User: The target is a bAvd-like domain-containing protein: MENFHSKDLYSEIPIVRKMLDLYKLFYGYLALFPKKDKYALGSKCEMYIISTLELALAASSSSREEKLIFVKQASTKFDSLKVFLRLANELRILDNKKYLELQKHIQEIGRMLGGWQKTLR
The starting nanobody, numbered sequentially along its chain, is: QVQLVESGGGLVRTGGSLRLSCAASGSTYGHRFIKWYRQAPGLQREWIATIFRSGDQIYASSVEGRFTGSRENEETVYLYLNNLEPEDTAVYYCEVLDIFTLESYWGQGTQVTVSS

Folding the sequences together gives this model.
């Protein structure tokens, strides 16, 4: 066999799917940010979403020992995202409706990260 | 679709060094996420390194301090293997993942053999 290609390796991991749902929602909102905020605060938020997703993906295929490290790092990035999303709402870059919609996803993912970390201790 | 080639393996003596490359061409819908694995004869495949899109790198404890990754560009990632030991003998694979579509691509691997 030359190369291997698979779509199903990661598609059934619940937190990965939830992080993708969050990203798609945020991506739509990011398009509406004022230009200066898009490339500053907006870029920060996007970076933290992607970093959290990447760390969850790294954890999914790593050894048990390294898995806890990656999940803790994912939680740290996710906590930063919460701070910057709150700031975007306080600065009125995200209106309350958009912020609350994001918060539904944030709360669910937060519970998943917390539960995952607990099972690995 | 992504075309993926690992290269840079070979035979070296204990204490030697090699540079592996993972060249992944083509387009993806999302960001590319690179993982390195190895598989010694008769053993399960072992994750050894992750190279994030950001440039950050994480290593398995078995190789930390000896192996170093670097991103040359969007398509090419290197893994520098230093202070090699016979226990590092394995076929080394890279995995390229599109983190948005969750499509994963693997090469055929590159053999690393470390003689005593």

Expert: All structures and outcomes here are model predictions, and none has been checked by experiment.

User: What does p.Ile34Val do in the nanobody's CDR1?

Expert: It outperforms the starting design in silico and becomes the reference. Neither side chain steadily touches the target, but neighbouring binder Lys35 gains hydrogen bonds to target Ser62 and the backbone of Ala58 and Ser61, suggesting an indirect benefit.

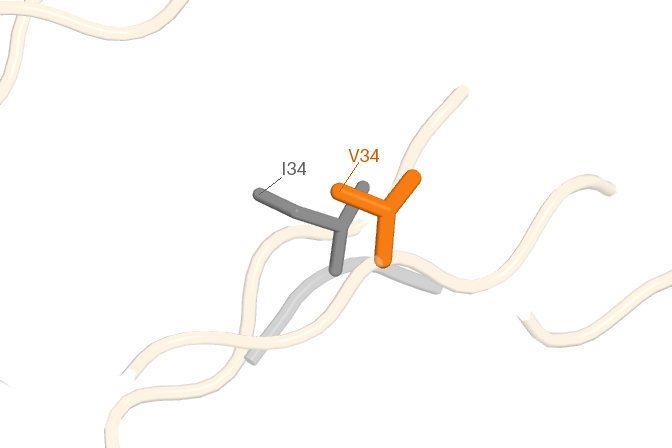
The p.Ile34Val site has no target residue near enough to draw; close-ups show old side chains gray, new ones orange and target residues blue. Dashes in these pictures mark polar contacts in a single prediction; the text goes by what most predictions agree on, which may be fewer bonds.

User: What about p.Thr50Ile in CDR2 with p.Ser104Val in CDR3?

Expert: This mutant greatly underperforms the reference. Binder Thr50 rests against target Phe70, and binder Ser104 hydrogen-bonds to target Ser6. Both hydroxyls disappear, but the mutant cannot be placed reliably, leaving the cause unresolved.

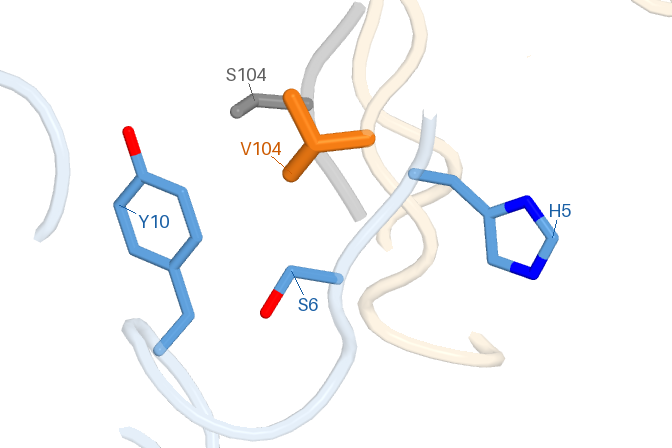
The p.Ser104Val change is shown with target His5, Ser6 and Tyr10.

User: And p.Phe33Arg in CDR1 with p.Glu103Asn in CDR3?

Expert: The pair underperforms by a wide margin, with no dependable binding geometry. Binder Phe33 covers target Glu54, Leu57 and Ala58, while binder Glu103 meets target His5 and Lys7. Arginine may suit that largely nonpolar patch poorly, though either change could be responsible.

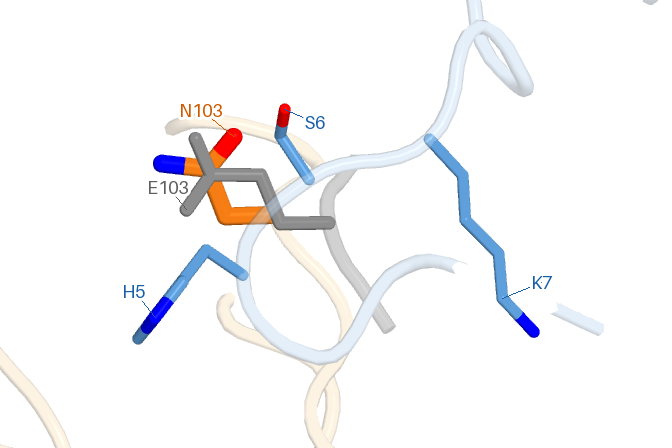
The p.Glu103Asn change is shown with target His5, Ser6 and Lys7.

User: How does p.Gly30Ser in CDR1 fare with p.Leu97Phe in CDR3?

Expert: This mutant far outperforms the reference in silico and replaces it. Binder position 30 makes no lasting contact either way. Phe97 keeps leucine's contacts with target Tyr10 and Leu57 and also reaches Ser61, while binder Ser104 gains backbone pairing with target Asp8. The ring may fill the space better, but this comparison cannot separate the changes.

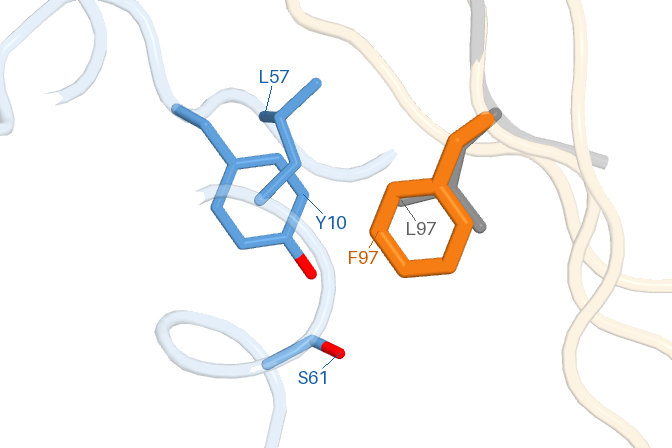
Target Tyr10, Leu57 and Ser61 appear around p.Leu97Phe.

User: What happens with p.Phe33Ile plus p.Tyr105His, the latter in CDR3?

Expert: It underperforms heavily. The changes remove binder Phe33's ring from the target helix around Leu57 and shrink the ring lying against target Lys7. Lost packing is plausible, but there is no trustworthy complex to inspect.

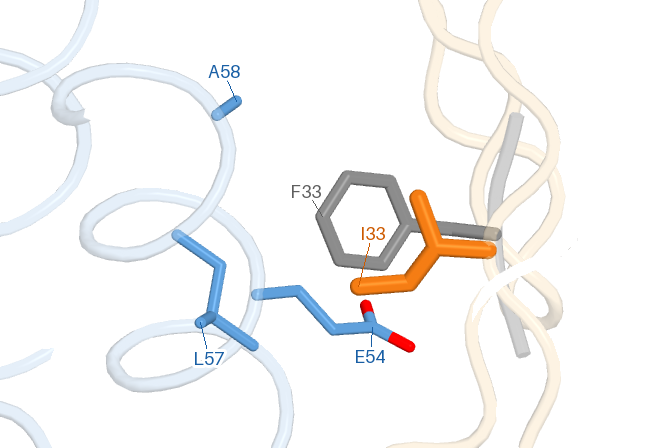
Target Glu54, Leu57 and Ala58 appear around p.Phe33Ile.

User: What does p.Lys35Tyr do in CDR1?

Expert: It greatly underperforms, and its placement is uncertain. Binder Lys35 lies against target Ala58 and Phe70, hydrogen-bonding to Ser61, Ser62 and the Ala58 backbone. A rigid, bulky ring probably cannot stand in for that flexible chain and its amine.

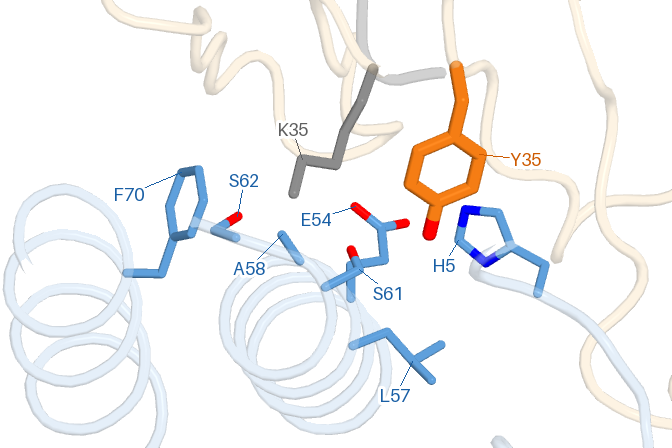
The p.Lys35Tyr view includes target Ala58, Ser61, Ser62 and Phe70.

User: And p.Lys35Asn together with p.Glu95His in CDR3?

Expert: These also underperform severely, yielding no reliable complex. Asparagine may be too short to reach the target serines, and histidine may disrupt binder Glu95's hydrogen bond to target Tyr10. Their separate effects are unknown.

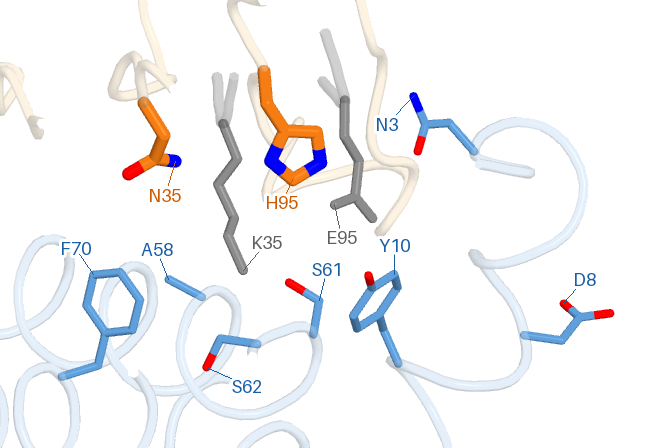
Both p.Lys35Asn and p.Glu95His appear with target residues including Asp8, Tyr10, Ser61 and Ser62.

User: How does p.Leu102Phe in CDR3 compare?

Expert: In silico, it underperforms by a large margin. Like leucine, phenylalanine touches target Tyr10, Ser11, Val16 and Leu20, but it loses Leu57 and the backbone pairing with Tyr10. Binder Lys35 also loses target Ala58 and Ser62, suggesting that the extra bulk shifts the interface.

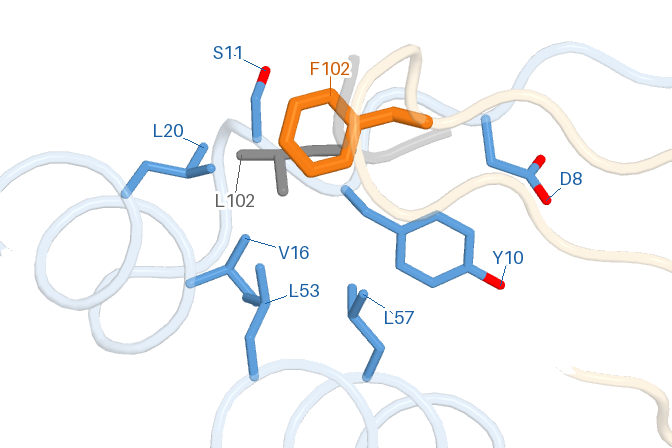
The p.Leu102Phe view includes target Tyr10, Ser11, Val16, Leu20 and Leu57.

User: What about p.Arg53Tyr in CDR2?

Expert: It outperforms the reference and is carried forward. Arginine's packing against target Ile50 and Glu54 goes, but the backbone hydrogen bond to Glu54 stays. Binder Ser54 now also bonds to that glutamate, so tyrosine may help by positioning the loop.

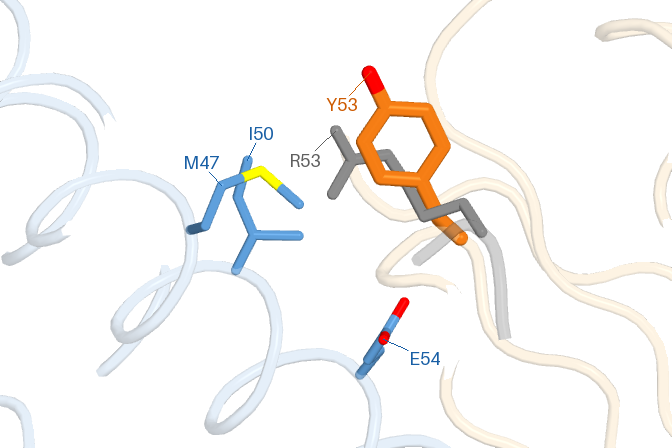
Target Met47, Ile50 and Glu54 appear around p.Arg53Tyr.

User: What comes of p.Phe52Met in CDR2 with p.Phe100Ile in CDR3?

Expert: Together they greatly underperform. Binder Met52 keeps target Glu54 and Leu55 and adds Ser51, but loses Ala58 and Phe70. Binder Ile100 gives up the ring's contact with target Tyr23, and binder Ser54 loses its bonds to target Glu54. Either ring, or both, may supply important packing.

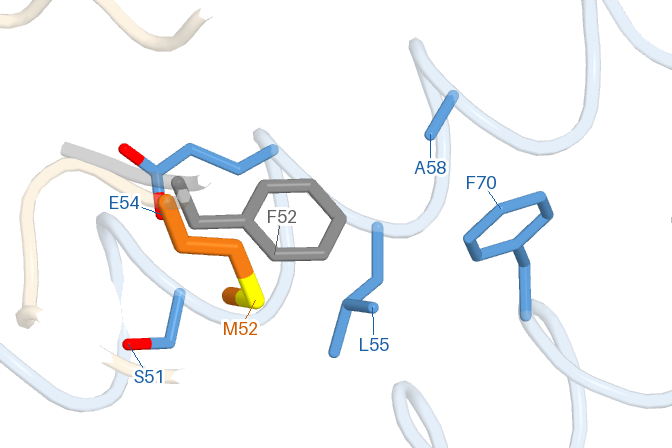
The p.Phe52Met change is shown with target Ser51, Glu54, Leu55, Ala58 and Phe70.

User: And p.Thr28Ser in CDR1?

Expert: It roughly matches the reference in silico and is not retained. Neither residue consistently touches the target, which fits a neutral result.

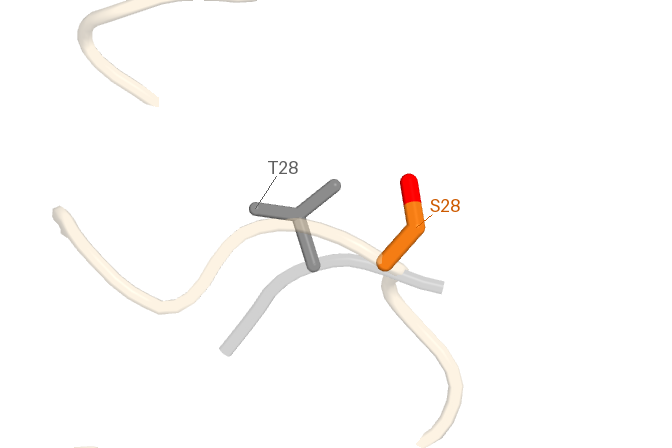
The p.Thr28Ser site is shown with no target residue in drawing range.

User: How does p.Asp56Glu in CDR2 fare with p.Asp98Leu in CDR3?

Expert: The mutant outperforms the reference, and both changes stay. Binder Glu56 preserves the salt bridge to target Lys77 and adds a hydrogen bond to Gln73, plausibly through its longer reach. Binder Asp98 only grazes target Leu57, and its replacement has no steady contact. Binder Phe100 and Ser104 gain contacts with target Ile50 and Tyr10, respectively. Neither change can take sole credit.

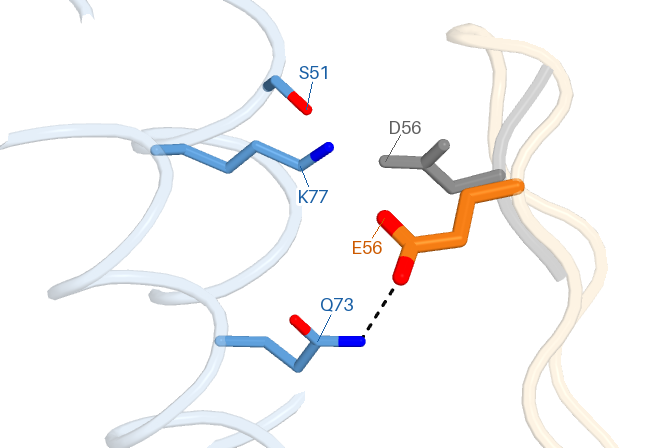
Target Ser51, Gln73 and Lys77 appear around p.Asp56Glu.

User: What does p.Tyr53Lys do?

Expert: It underperforms in silico. Lysine keeps the backbone bond to target Glu54 but lacks the contact tyrosine now makes with target Met47. Binder Ser54 and Glu56 lose their hydrogen bonds to target Glu54 and Gln73, respectively. Tyrosine seems to support this loop better than either lysine or arginine, despite the nearby acid.

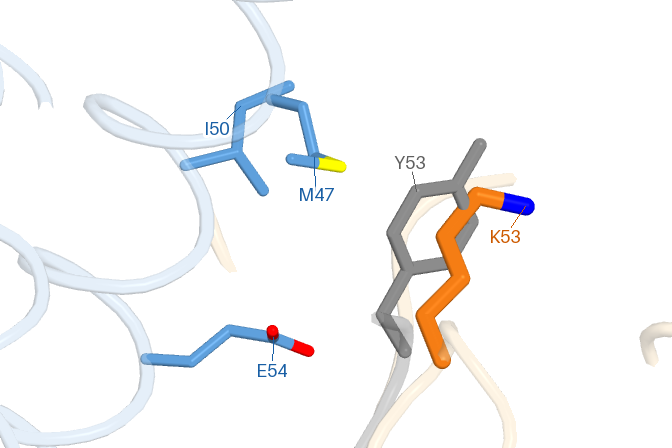
The p.Tyr53Lys change is shown with target Met47, Ile50 and Glu54.

User: How about p.Phe97Val?

Expert: Valine underperforms the reference. It retains target Tyr10 but loses Leu57 and Ser61, and binder Leu102 loses backbone pairing with target Tyr10. The small side chain probably cannot bridge the target's loop and helix.

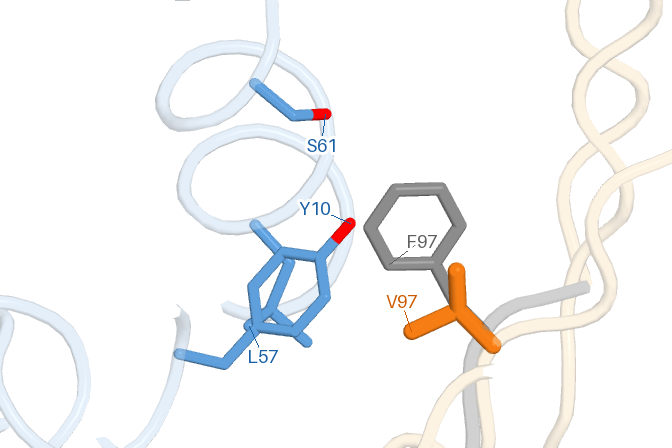
Target Tyr10, Leu57 and Ser61 appear around p.Phe97Val.

User: And p.Lys35Arg?

Expert: This mutant underperforms too. Of lysine's contacts, arginine keeps only hydrogen bonding to target Ser61. Binder Thr50 leaves target Phe70, and binder Glu95 loses its bond to target Tyr10. Positive charge alone appears insufficient; shape probably matters as well.

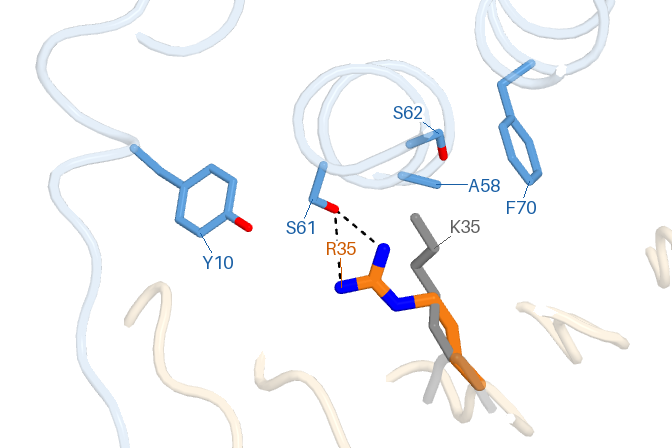
The p.Lys35Arg change is shown with target Tyr10, Ala58, Ser61, Ser62 and Phe70.

User: What happens with p.Phe97Leu?

Expert: Restoring leucine greatly underperforms in silico. Like valine, it touches only target Tyr10, losing Leu57 and Ser61. Because binder Ser30 remains, this isolates the value of Phe97 in the current reference. The contacts do not explain why leucine costs more than valine.

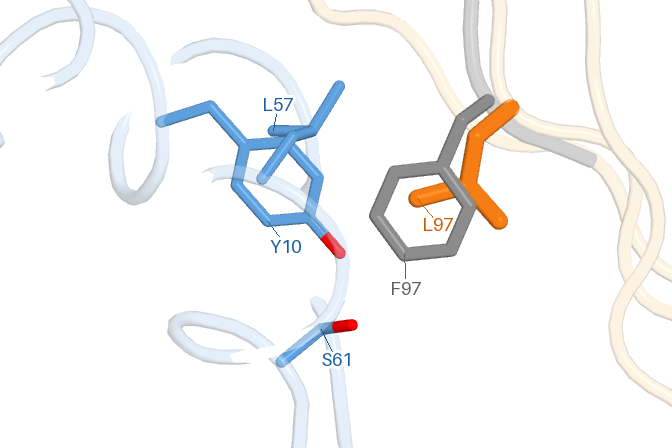
Target Tyr10, Leu57 and Ser61 appear around p.Phe97Leu.

User: What about p.Phe33Leu with p.Glu95Asp?

Expert: The pair underperforms sharply and has no credible placement. Leucine may cover target Leu57 and Ala58 less fully than the ring, and aspartate may fall short of target Tyr10, but neither effect is isolated.

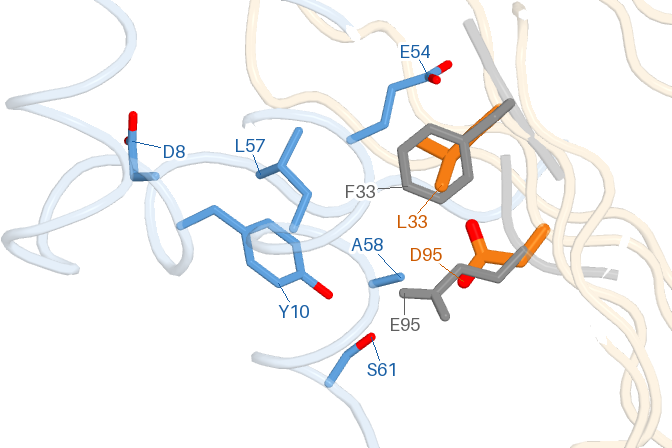
Both p.Phe33Leu and p.Glu95Asp appear with target residues including Tyr10, Glu54, Leu57 and Ala58.

User: Which design is best overall?

Expert: The reference carrying p.Gly30Ser, p.Ile34Val, p.Arg53Tyr, p.Asp56Glu, p.Leu97Phe and p.Asp98Leu far outperforms the start in silico and has a confidently predicted interface.

Its sequence is: QVQLVESGGGLVRTGGSLRLSCAASGSTYSHRFVKWYRQAPGLQREWIATIFYSGEQIYASSVEGRFTGSRENEETVYLYLNNLEPEDTAVYYCEVFLIFTLESYWGQGTQVTVSS

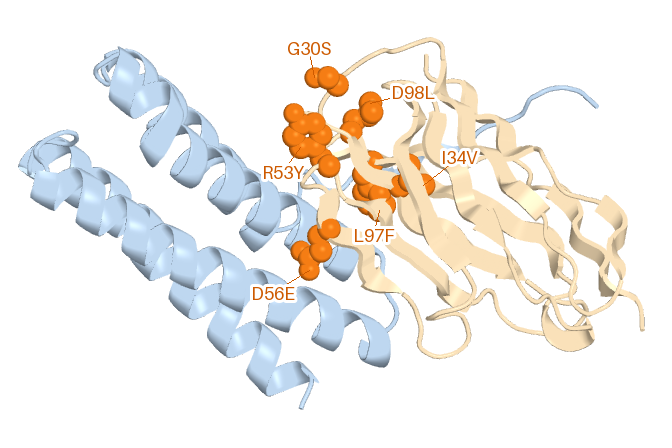
The whole complex shows the target in pale blue and the binder in pale orange, with side chains that differ from the start as orange spheres.

User: What does this target want from a binder?

Expert: The predictions favor a binder with lysine at 35 to bond with target Ser61 and Ser62, phenylalanine at 97 to span target Tyr10 and Leu57, and leucine at 102 to fit against target Val16 and Leu20. In CDR2, they favor Tyr53, with Ser54 bonding to target Glu54, while the backbone of binder residues 102, 104 and 106 pairs with the target's N-terminal stretch.

Paired changes give more tentative support to binder rings at 33, 52 and 100 against the target helices, glutamate at 56 facing target Gln73 and Lys77, and glutamate at 95 facing target Tyr10. The predictions argue against replacing binder Lys35, even with arginine, and against basic residues at 53, smaller aliphatic side chains at 97 or a bulky ring at 102.